Editing a nanobody against a Sphingomonadales thioesterase

The target is a thioesterase superfamily protein from Sphingomonadales, possibly one domain of it: MKDFSLPLTATAESIDELGHVNNAVWVQWIQQVATGHWDAVAPESHKQAYIWVVVRHEIDYLRALGPGETVIARTWVADKPQGARFDRFMEFTGQDGKVHVRARTVWALLDKASGRPLRVTDAIVAPFAE

The starting binder is a nanobody, numbered sequentially along its chain: QVQLVESGGGLVQAGGSLRLSCAASGYTSNIKGFGWFRQAPGKEREGVAAMSTELGLYLYADSVKGRFTISRDKGKNTVYLQMDSLKPEDTATYYCAAVERDKKGKLTLHWGQGTQVTVSS

Structure prediction before any mutation:
């Protein structure tokens, strides 16, 4: 699957009492990057028909990130969905090449109008592969 | 190697606008993302805006949302930061950064030398 990357740095408001990026901020970045990917690649018809909800985050907090420090966010989706679910992966890497945070997020596809789960079809996956 | 040159900084009154440019040169085919960062005297460098080169994915700092826009000229490897409704607290040196994937797949961050923006009250 195609991946993409962008650089990120914490603001002072993101720093907790330990002098590091708050763990909740990492979740916010994970969700912002994921929803941005969908918004960028999905056809308008898909955006009007479908909504994604998170059902699970698995996050490894491997290295703290201090103020003014920069990470590169890299994200991709799994090769295949499973039923109504689709896995997304994300790594946040420091300038030294070491991983600060690694995440797997399980998204569930819902019909926007009814709220019922829908099978993730090949047509829905295809824009992420390009 | 990838080289980044910023331009477009200057002195502007509060409420004004400025457009920064960042020209990328060298082996630019493997650039995967761009960012604008700023550093005021005595403060840490902070992220302002970022984008991927292959998608329309954009992220903005909360302090600049709705006022600043990152964009890219397709084919010219130039990224811009349009800054509207400028405030004195936006005064800083602004840096362009690019994410490159090297031949081994390693991600490397390249920095420009910066351009000064001064917003007078």
């Amino acid at each position: 699957m195609k991946d993409f990357s962008l650089p990120l740095t914490a603001t002072a408001e993101s720093i907790d009492e330990l002098g590091h990026v708050n763990n909740a901020v990492w979740v916010q970045w994970i969700q912002q990057v994921a929803t941005g990917h969908w918004d960028a690649v999905a056809p308008e018809s898909h955006k009007q028909a479908y909504i994604w909800v998170v059902v699970r985050h698995e996050i490894d907090y491997l290295r703290a990130l201090g103020p003014g420090e920069t990470v590169i966010a890299r994200t991709w989706v799994a090769d295949k969905p499973q039923g109504a679910r689709f896995d997304r992966f994300m790594e946040f890497t420091g300038q030294d090449g070491k991983v600060h945070v690694r995440a797997r997020t399980v998204w569930a596809l819902l019909d926007k109008a009814s709220g019922r789960p829908l099978r993730v079809t090949d047509a829905i996956v295809a824009p992420f592969a390009e | 190697q990838v080289q980044l040159v910023e331009s477009g900084g200057g002195l502007v009154q509060a409420g004004g606008s400025l457009r920064l440019s960042c020209a990328a040169s060298g082996y630019t085919s493997n650039i995967k993302g761009f960012g604008w960062f700023r550093q005021a005297p005595g403060k840490e460098r902070e992220g302002v805006a970022a984008m991927s080169t292959e998608l329309g994915l954009y992220l903005y700092a909360d302090s600049v949302k709705g006022r600043f826009t990152i964009s890219r000229d397709k084919g010219k490897n130039t990224v811009y930061l349009q800054m509207d409704s400028l405030k004195p607290e936006d005064t800083a040196t602004y840096y362009c950064a690019a994410v490159e994937r090297d031949k081994k797949g390693k991600l490397t961050l390249h920095w420009g030398q910066g351009t000064q923006v001064t917003v007078s009250s």

All structures and outcomes here are computed, with nothing measured at the bench.

The nanobody sits across the target's N-terminal strand. In CDR2, Ala50, Leu55, Leu57 and Leu59 cover target Phe4, Leu6, Pro7, Leu8 and a neighbouring helix, while Glu54 forms a salt bridge with target Lys2. In CDR3, Val99, Leu107 and Leu109 lie over target Pro7, Thr70, Ile72, Arg74 and Gln95, and Arg101 pairs with target Asp3. Framework residues Phe37, Glu44 and Trp111 reach the adjoining loops. Each trial edits the template, meaning the best design so far, and is compared with it.

Trial 1 is Leu109→Ile in CDR3. Predicted affinity is much lower. Leucine rests against target Pro7, Thr70 and Gln95, whereas the isoleucine variant cannot be placed reliably on the target. The two are equally large and similarly hydrophobic, so isoleucine's branch next to the backbone may be what fits poorly. The template stays.

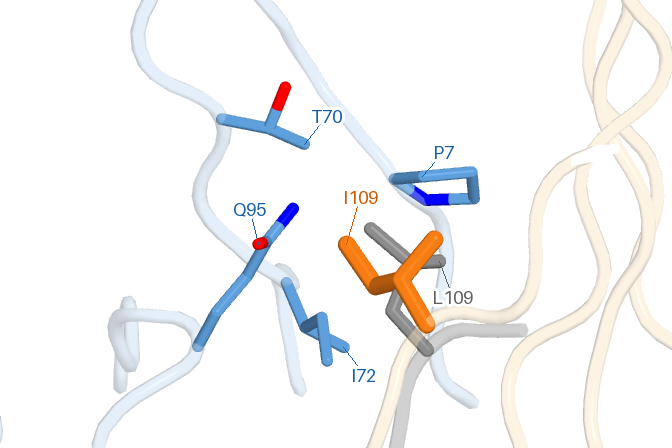
Leu109→Ile near target Pro7, Thr70, Ile72 and Gln95, with the old side chain gray, the new one orange and target residues blue. Each close-up shows one of several predicted models, with close polar atoms joined by dashes; the text counts only contacts that most of the models share.

Trial 2 combines Gly56→Pro and Leu57→Ile in CDR2, and predicted affinity is higher. Proline settles against target Ala40, which glycine only grazed. Isoleucine keeps leucine's contact with target Gly36 and adds Phe4, His37 and Ala40. Elsewhere, binder Ala50 eases off target Leu6, and binder Leu109 off Pro7. A stiffer loop with fuller hydrophobic contact is a plausible reason, though the edits cannot be credited separately. Both enter the template.

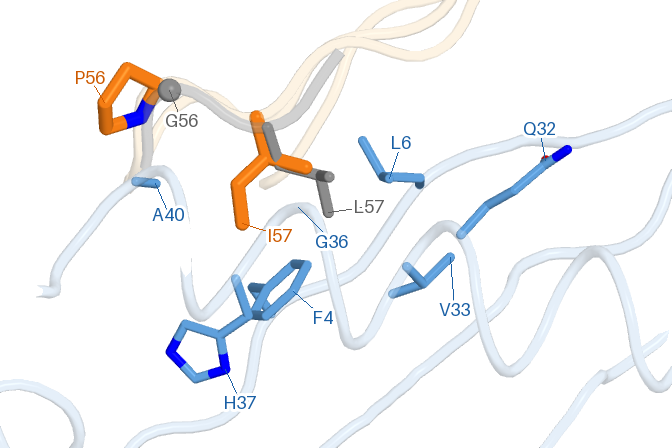
Gly56→Pro and Leu57→Ile beside target Phe4, Gly36, His37 and Ala40.

Trial 3, Gly33→Ser in CDR1, gives higher predicted affinity. Glycine only brushed target Ser5, while serine hydrogen-bonds to that residue's backbone and leans on Leu6. A small hydroxyl side chain seems well suited to satisfying an exposed backbone group on the strand. Ser33 is carried forward.

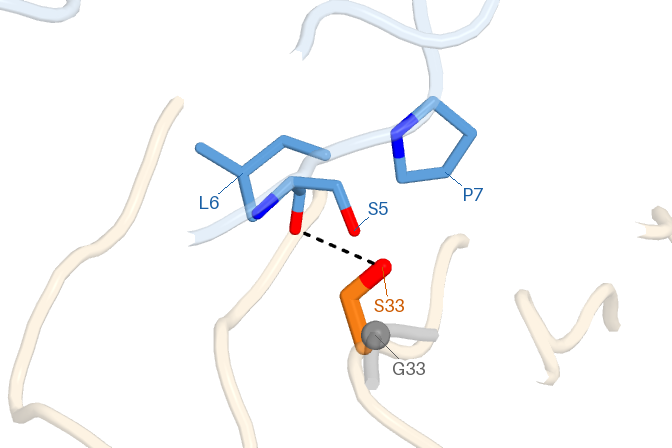
Gly33→Ser next to target Ser5, Leu6 and Pro7.

Trial 4 makes Leu55→Val and Tyr58→Arg in CDR2, with Thr108→Arg in CDR3. Predicted affinity comes out higher. Leu55 lay against target Val41 in the template, and the shorter valine meets Phe4 instead. Binder Ile57 gives up target His37 and gains Leu6 and Val33. Position 58 has no lasting target contact before or after, and position 108 only skims target Ile72. Repacking of CDR2 against hydrophobic residues may explain the gain, but no edit is isolated. All three join the template.

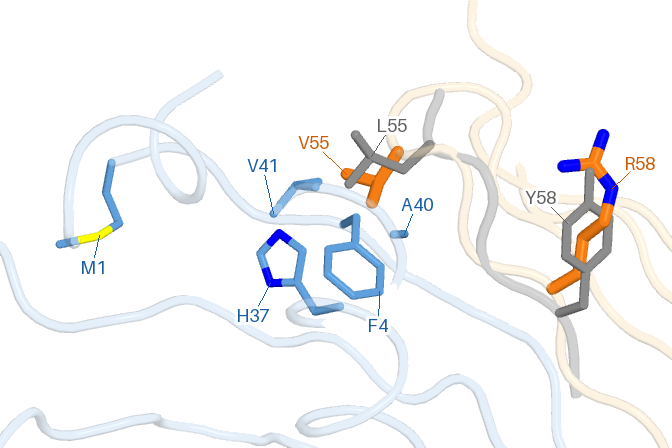
Leu55→Val and Tyr58→Arg, with target Phe4, His37, Ala40 and Val41.

Trial 5 is Ile57→Ser in CDR2, which leaves predicted affinity much lower. Isoleucine spans target Phe4, Leu6, Val33 and Gly36, and serine retains only Phe4. Binder Ser52 now reaches target Phe4 and binder Val55 reaches Val41, without making up the loss. A small polar side chain probably leaves this hydrophobic patch between strand and helix underfilled. Ile57 stays.

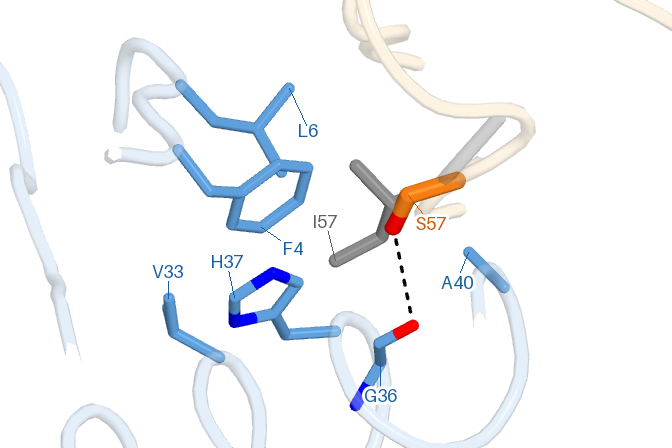
Ile57→Ser among target Phe4, Leu6, Val33 and Gly36.

With trial 6, Gly35→Arg in CDR1, predicted affinity is far lower. Glycine lies just within reach of target Pro7, and the arginine variant has no dependable binding position. There is probably too little room for a long, charged side chain against the strand. The edit is dropped.

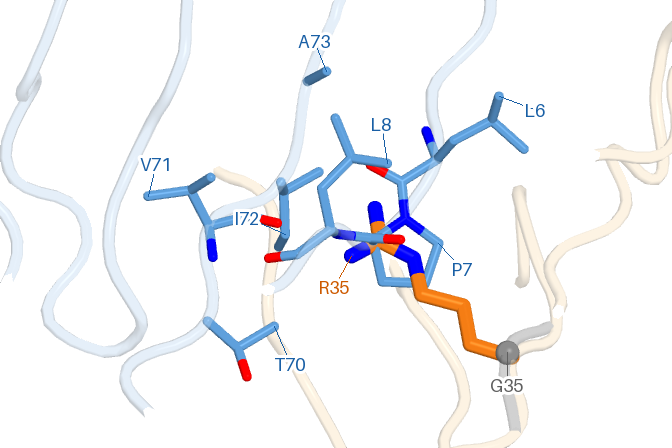
Gly35→Arg laid onto the template's pose, near target Leu6, Pro7, Leu8 and Ile72.

Trial 7 tests Leu107→Met in CDR3. Predicted affinity is essentially unchanged. Methionine keeps leucine's contact with target Ile72 and loses the one with Arg74, which suggests that the latter contributes little. The template keeps leucine.

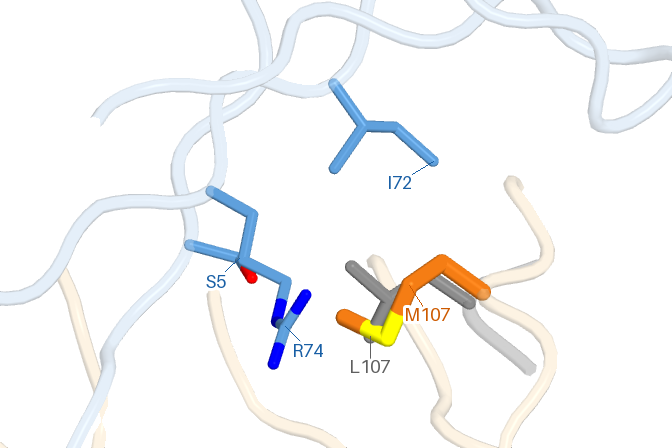
Leu107→Met beside target Ser5, Ile72 and Arg74.

Trial 8, Arg108→Leu in CDR3, leaves predicted affinity about level. Both side chains only skim target Ile72, so trading a charge for a hydrophobic group has little to act on. Arg108 remains.

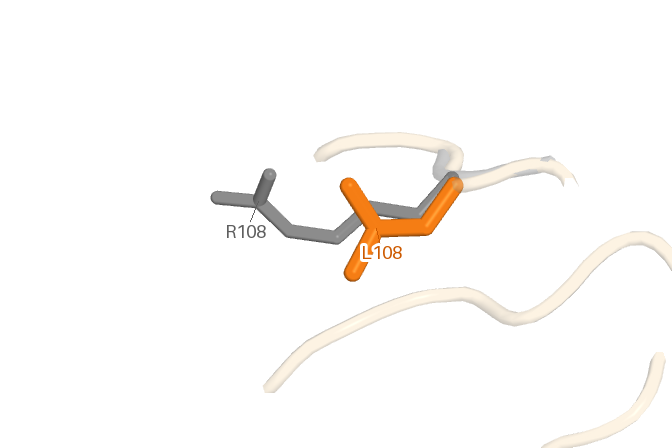
Arg108→Leu, with no target residue close enough to draw.

Trial 9 pairs Glu54→Arg with Ile57→Ala in CDR2, and predicted affinity is much lower. Glu54 is only loosely near the target's N-terminus in this template. Arginine lies against target Lys2 and hydrogen-bonds to the backbones of Asp3 and Glu130. Alanine, like serine earlier, holds Phe4 but loses Leu6, Val33 and Gly36. Binder Ala50, Ser52 and Val55 pick up contacts nearby. The resemblance to trial 5 points to the loss of isoleucine, although arginine's own effect is unknown. Neither edit is kept.

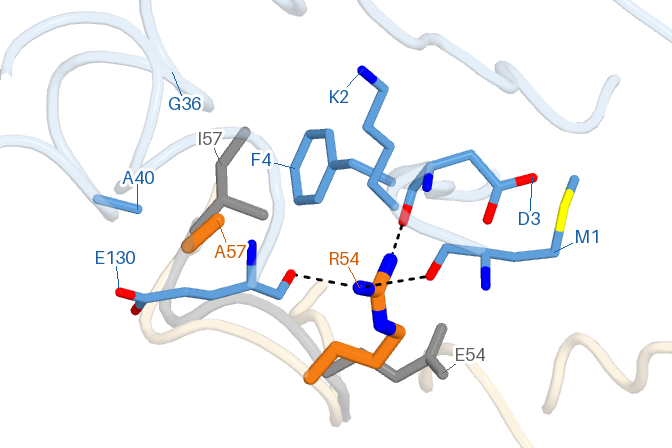
Glu54→Arg and Ile57→Ala, with target Lys2, Asp3, Phe4, Gly36 and Glu130.

Trial 10 is Phe34→Tyr in CDR1. Predicted affinity hardly moves. Either aromatic residue makes only glancing contact with target Pro7, so the added hydroxyl appears to find no partner on the target. A new hydrogen bond from the backbone of binder Glu54 to target Lys2 brings no evident benefit. Phe34 is retained.

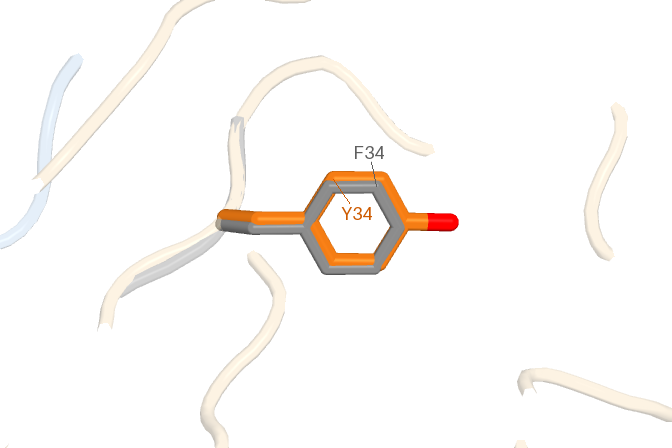
Phe34→Tyr, with no target residue near enough to be shown.

In trial 11, Pro56→Ile in CDR2, predicted affinity is much lower. Proline sits against target Ala40, which isoleucine hardly reaches, and neighbouring binder Ile57 loses target Leu6 and Val33. This suggests that proline's ring shapes the loop and positions Ile57, a job that hydrophobicity alone cannot do. Pro56 stays.

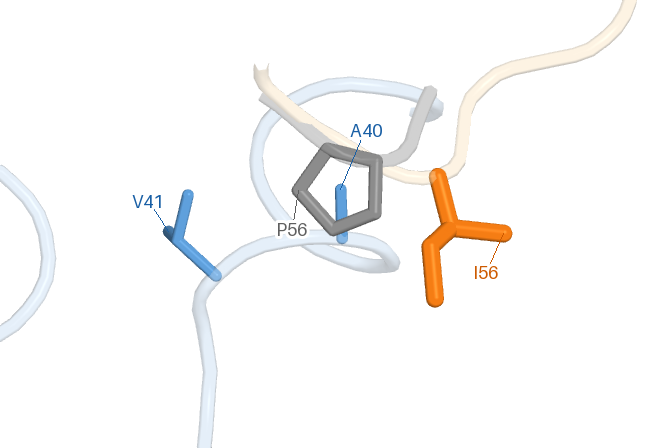
Pro56→Ile by target Ala40 and Val41.

Trial 12 brings together Ile57→Leu and Leu59→Val in CDR2 and Leu109→Asn in CDR3. The result is far lower predicted affinity. In the template, Ile57 fills the patch between strand and helix, Leu59 touches target Leu6, and Leu109 meets target Thr70 and Gln95. The variant yields no trustworthy complex, so contacts cannot single out a cause. Leu57 was compatible with the starting pose, and trial 1 makes position 109 a suspect. All three edits are set aside.

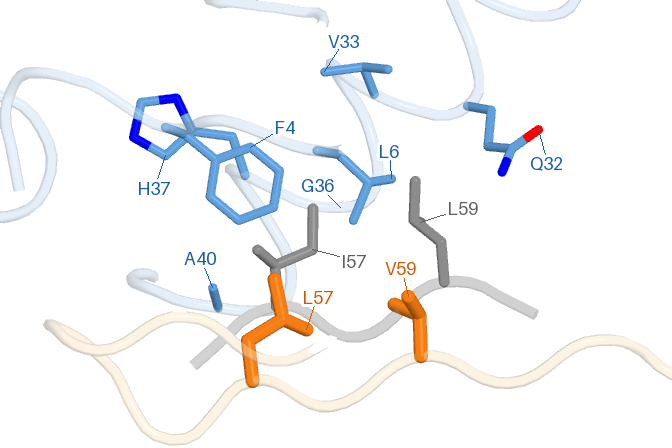
Ile57→Leu and Leu59→Val near target Phe4, Leu6, Gln32, Val33 and Gly36.

Trial 13 makes Ser33→Gln and Gly35→Asp in CDR1, plus Ala50→Gln in CDR2. Predicted affinity is much lower. The original small residues line target Ser5, Leu6 and Pro7, with Ser33 bonded to the strand's backbone, and the variant cannot be docked with any certainty. Larger polar groups probably crowd this close approach, though their separate effects are unknown. The template stands.

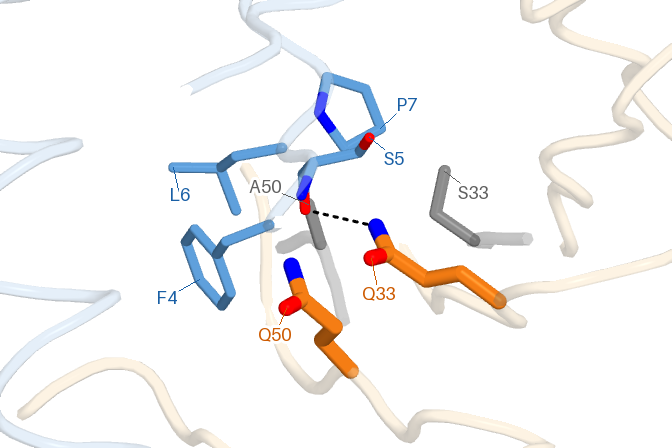
Ser33→Gln and Ala50→Gln along target Phe4, Ser5, Leu6 and Pro7.

For trial 14, with Phe34→Tyr in CDR1, Leu59→Ile in CDR2 and Arg108→Met in CDR3, predicted affinity is about the same. Ile59 preserves leucine's contact with target Leu6 and adds Gln32, while positions 34 and 108 stay at the fringe of the interface. Position 59 appears to accept either hydrophobic shape. None of the edits is adopted.

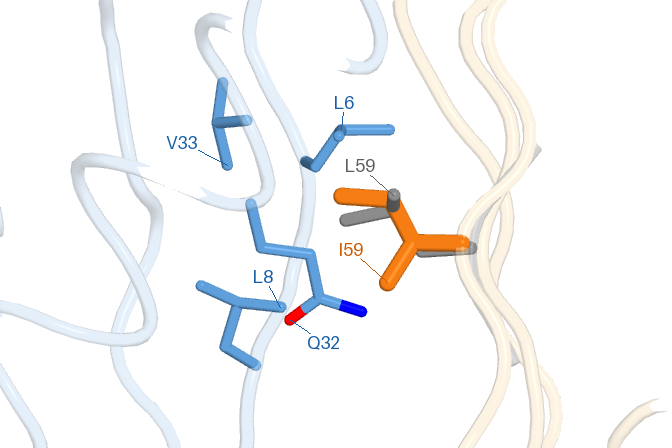
Leu59→Ile beside target Leu6, Leu8, Gln32 and Val33.

Trial 15, Leu107→Asn in CDR3, shows no clear change in predicted affinity. Asparagine keeps target Ile72, lets go of Arg74 and hydrogen-bonds to Ser5. Binder Arg101 also bonds to target Ser5 and lies against Arg74, which gains a hydrogen bond from the backbone of binder Gly105. These polar contacts may simply offset the lost hydrophobic surface. Leu107 stays.

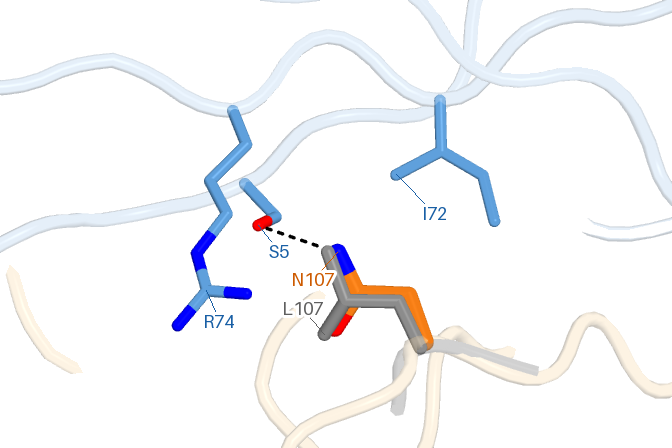
Leu107→Asn among target Ser5, Ile72 and Arg74.

The best design overall is the template from trial 4, carrying Gly33→Ser, Leu55→Val, Gly56→Pro, Leu57→Ile, Tyr58→Arg and Thr108→Arg. Its predicted affinity is much higher than that of the start, and its interface is modelled with confidence.

Its sequence is: QVQLVESGGGLVQAGGSLRLSCAASGYTSNIKSFGWFRQAPGKEREGVAAMSTEVPIRLYADSVKGRFTISRDKGKNTVYLQMDSLKPEDTATYYCAAVERDKKGKLRLHWGQGTQVTVSS

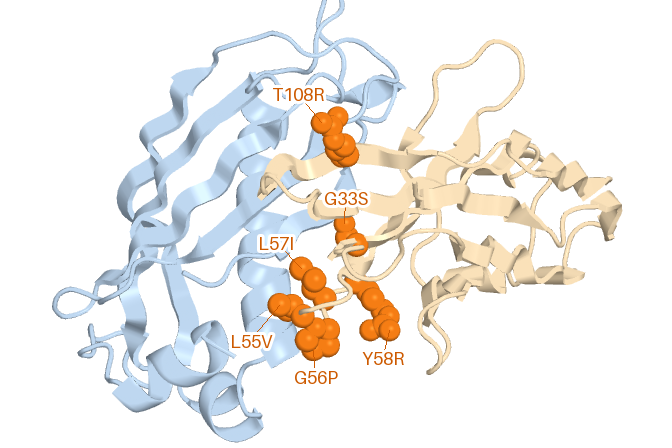
The whole final complex, with the target pale blue, the binder pale orange and side chains that differ from the start as orange spheres.

Against this target, the predictions favor hydrophobic cover of Phe4, Leu6, Val33 and Gly36. Binder Ile57 supplies it, flanked by Val55 and a leucine or isoleucine at 59, with Pro56 on target Ala40 apparently holding the loop in shape. Along the target's N-terminal strand they favor small residues: Ser33 to bond with the backbone, glycine at 35 and probably alanine at 50. They also favor leucine at 109, against target Thr70 and Gln95. Binder Phe37, Glu44, Val99, Arg101 and Trp111 complete the interface but were never varied.

Binder positions 34, 107 and 108 tolerate the substitutions tried, and extra hydrogen bonds alone do not ensure higher predicted affinity. The predictions argue against shrinking Ile57, replacing Pro56 or Leu109 with isoleucine, and pushing bulky or charged side chains toward the strand around target Pro7.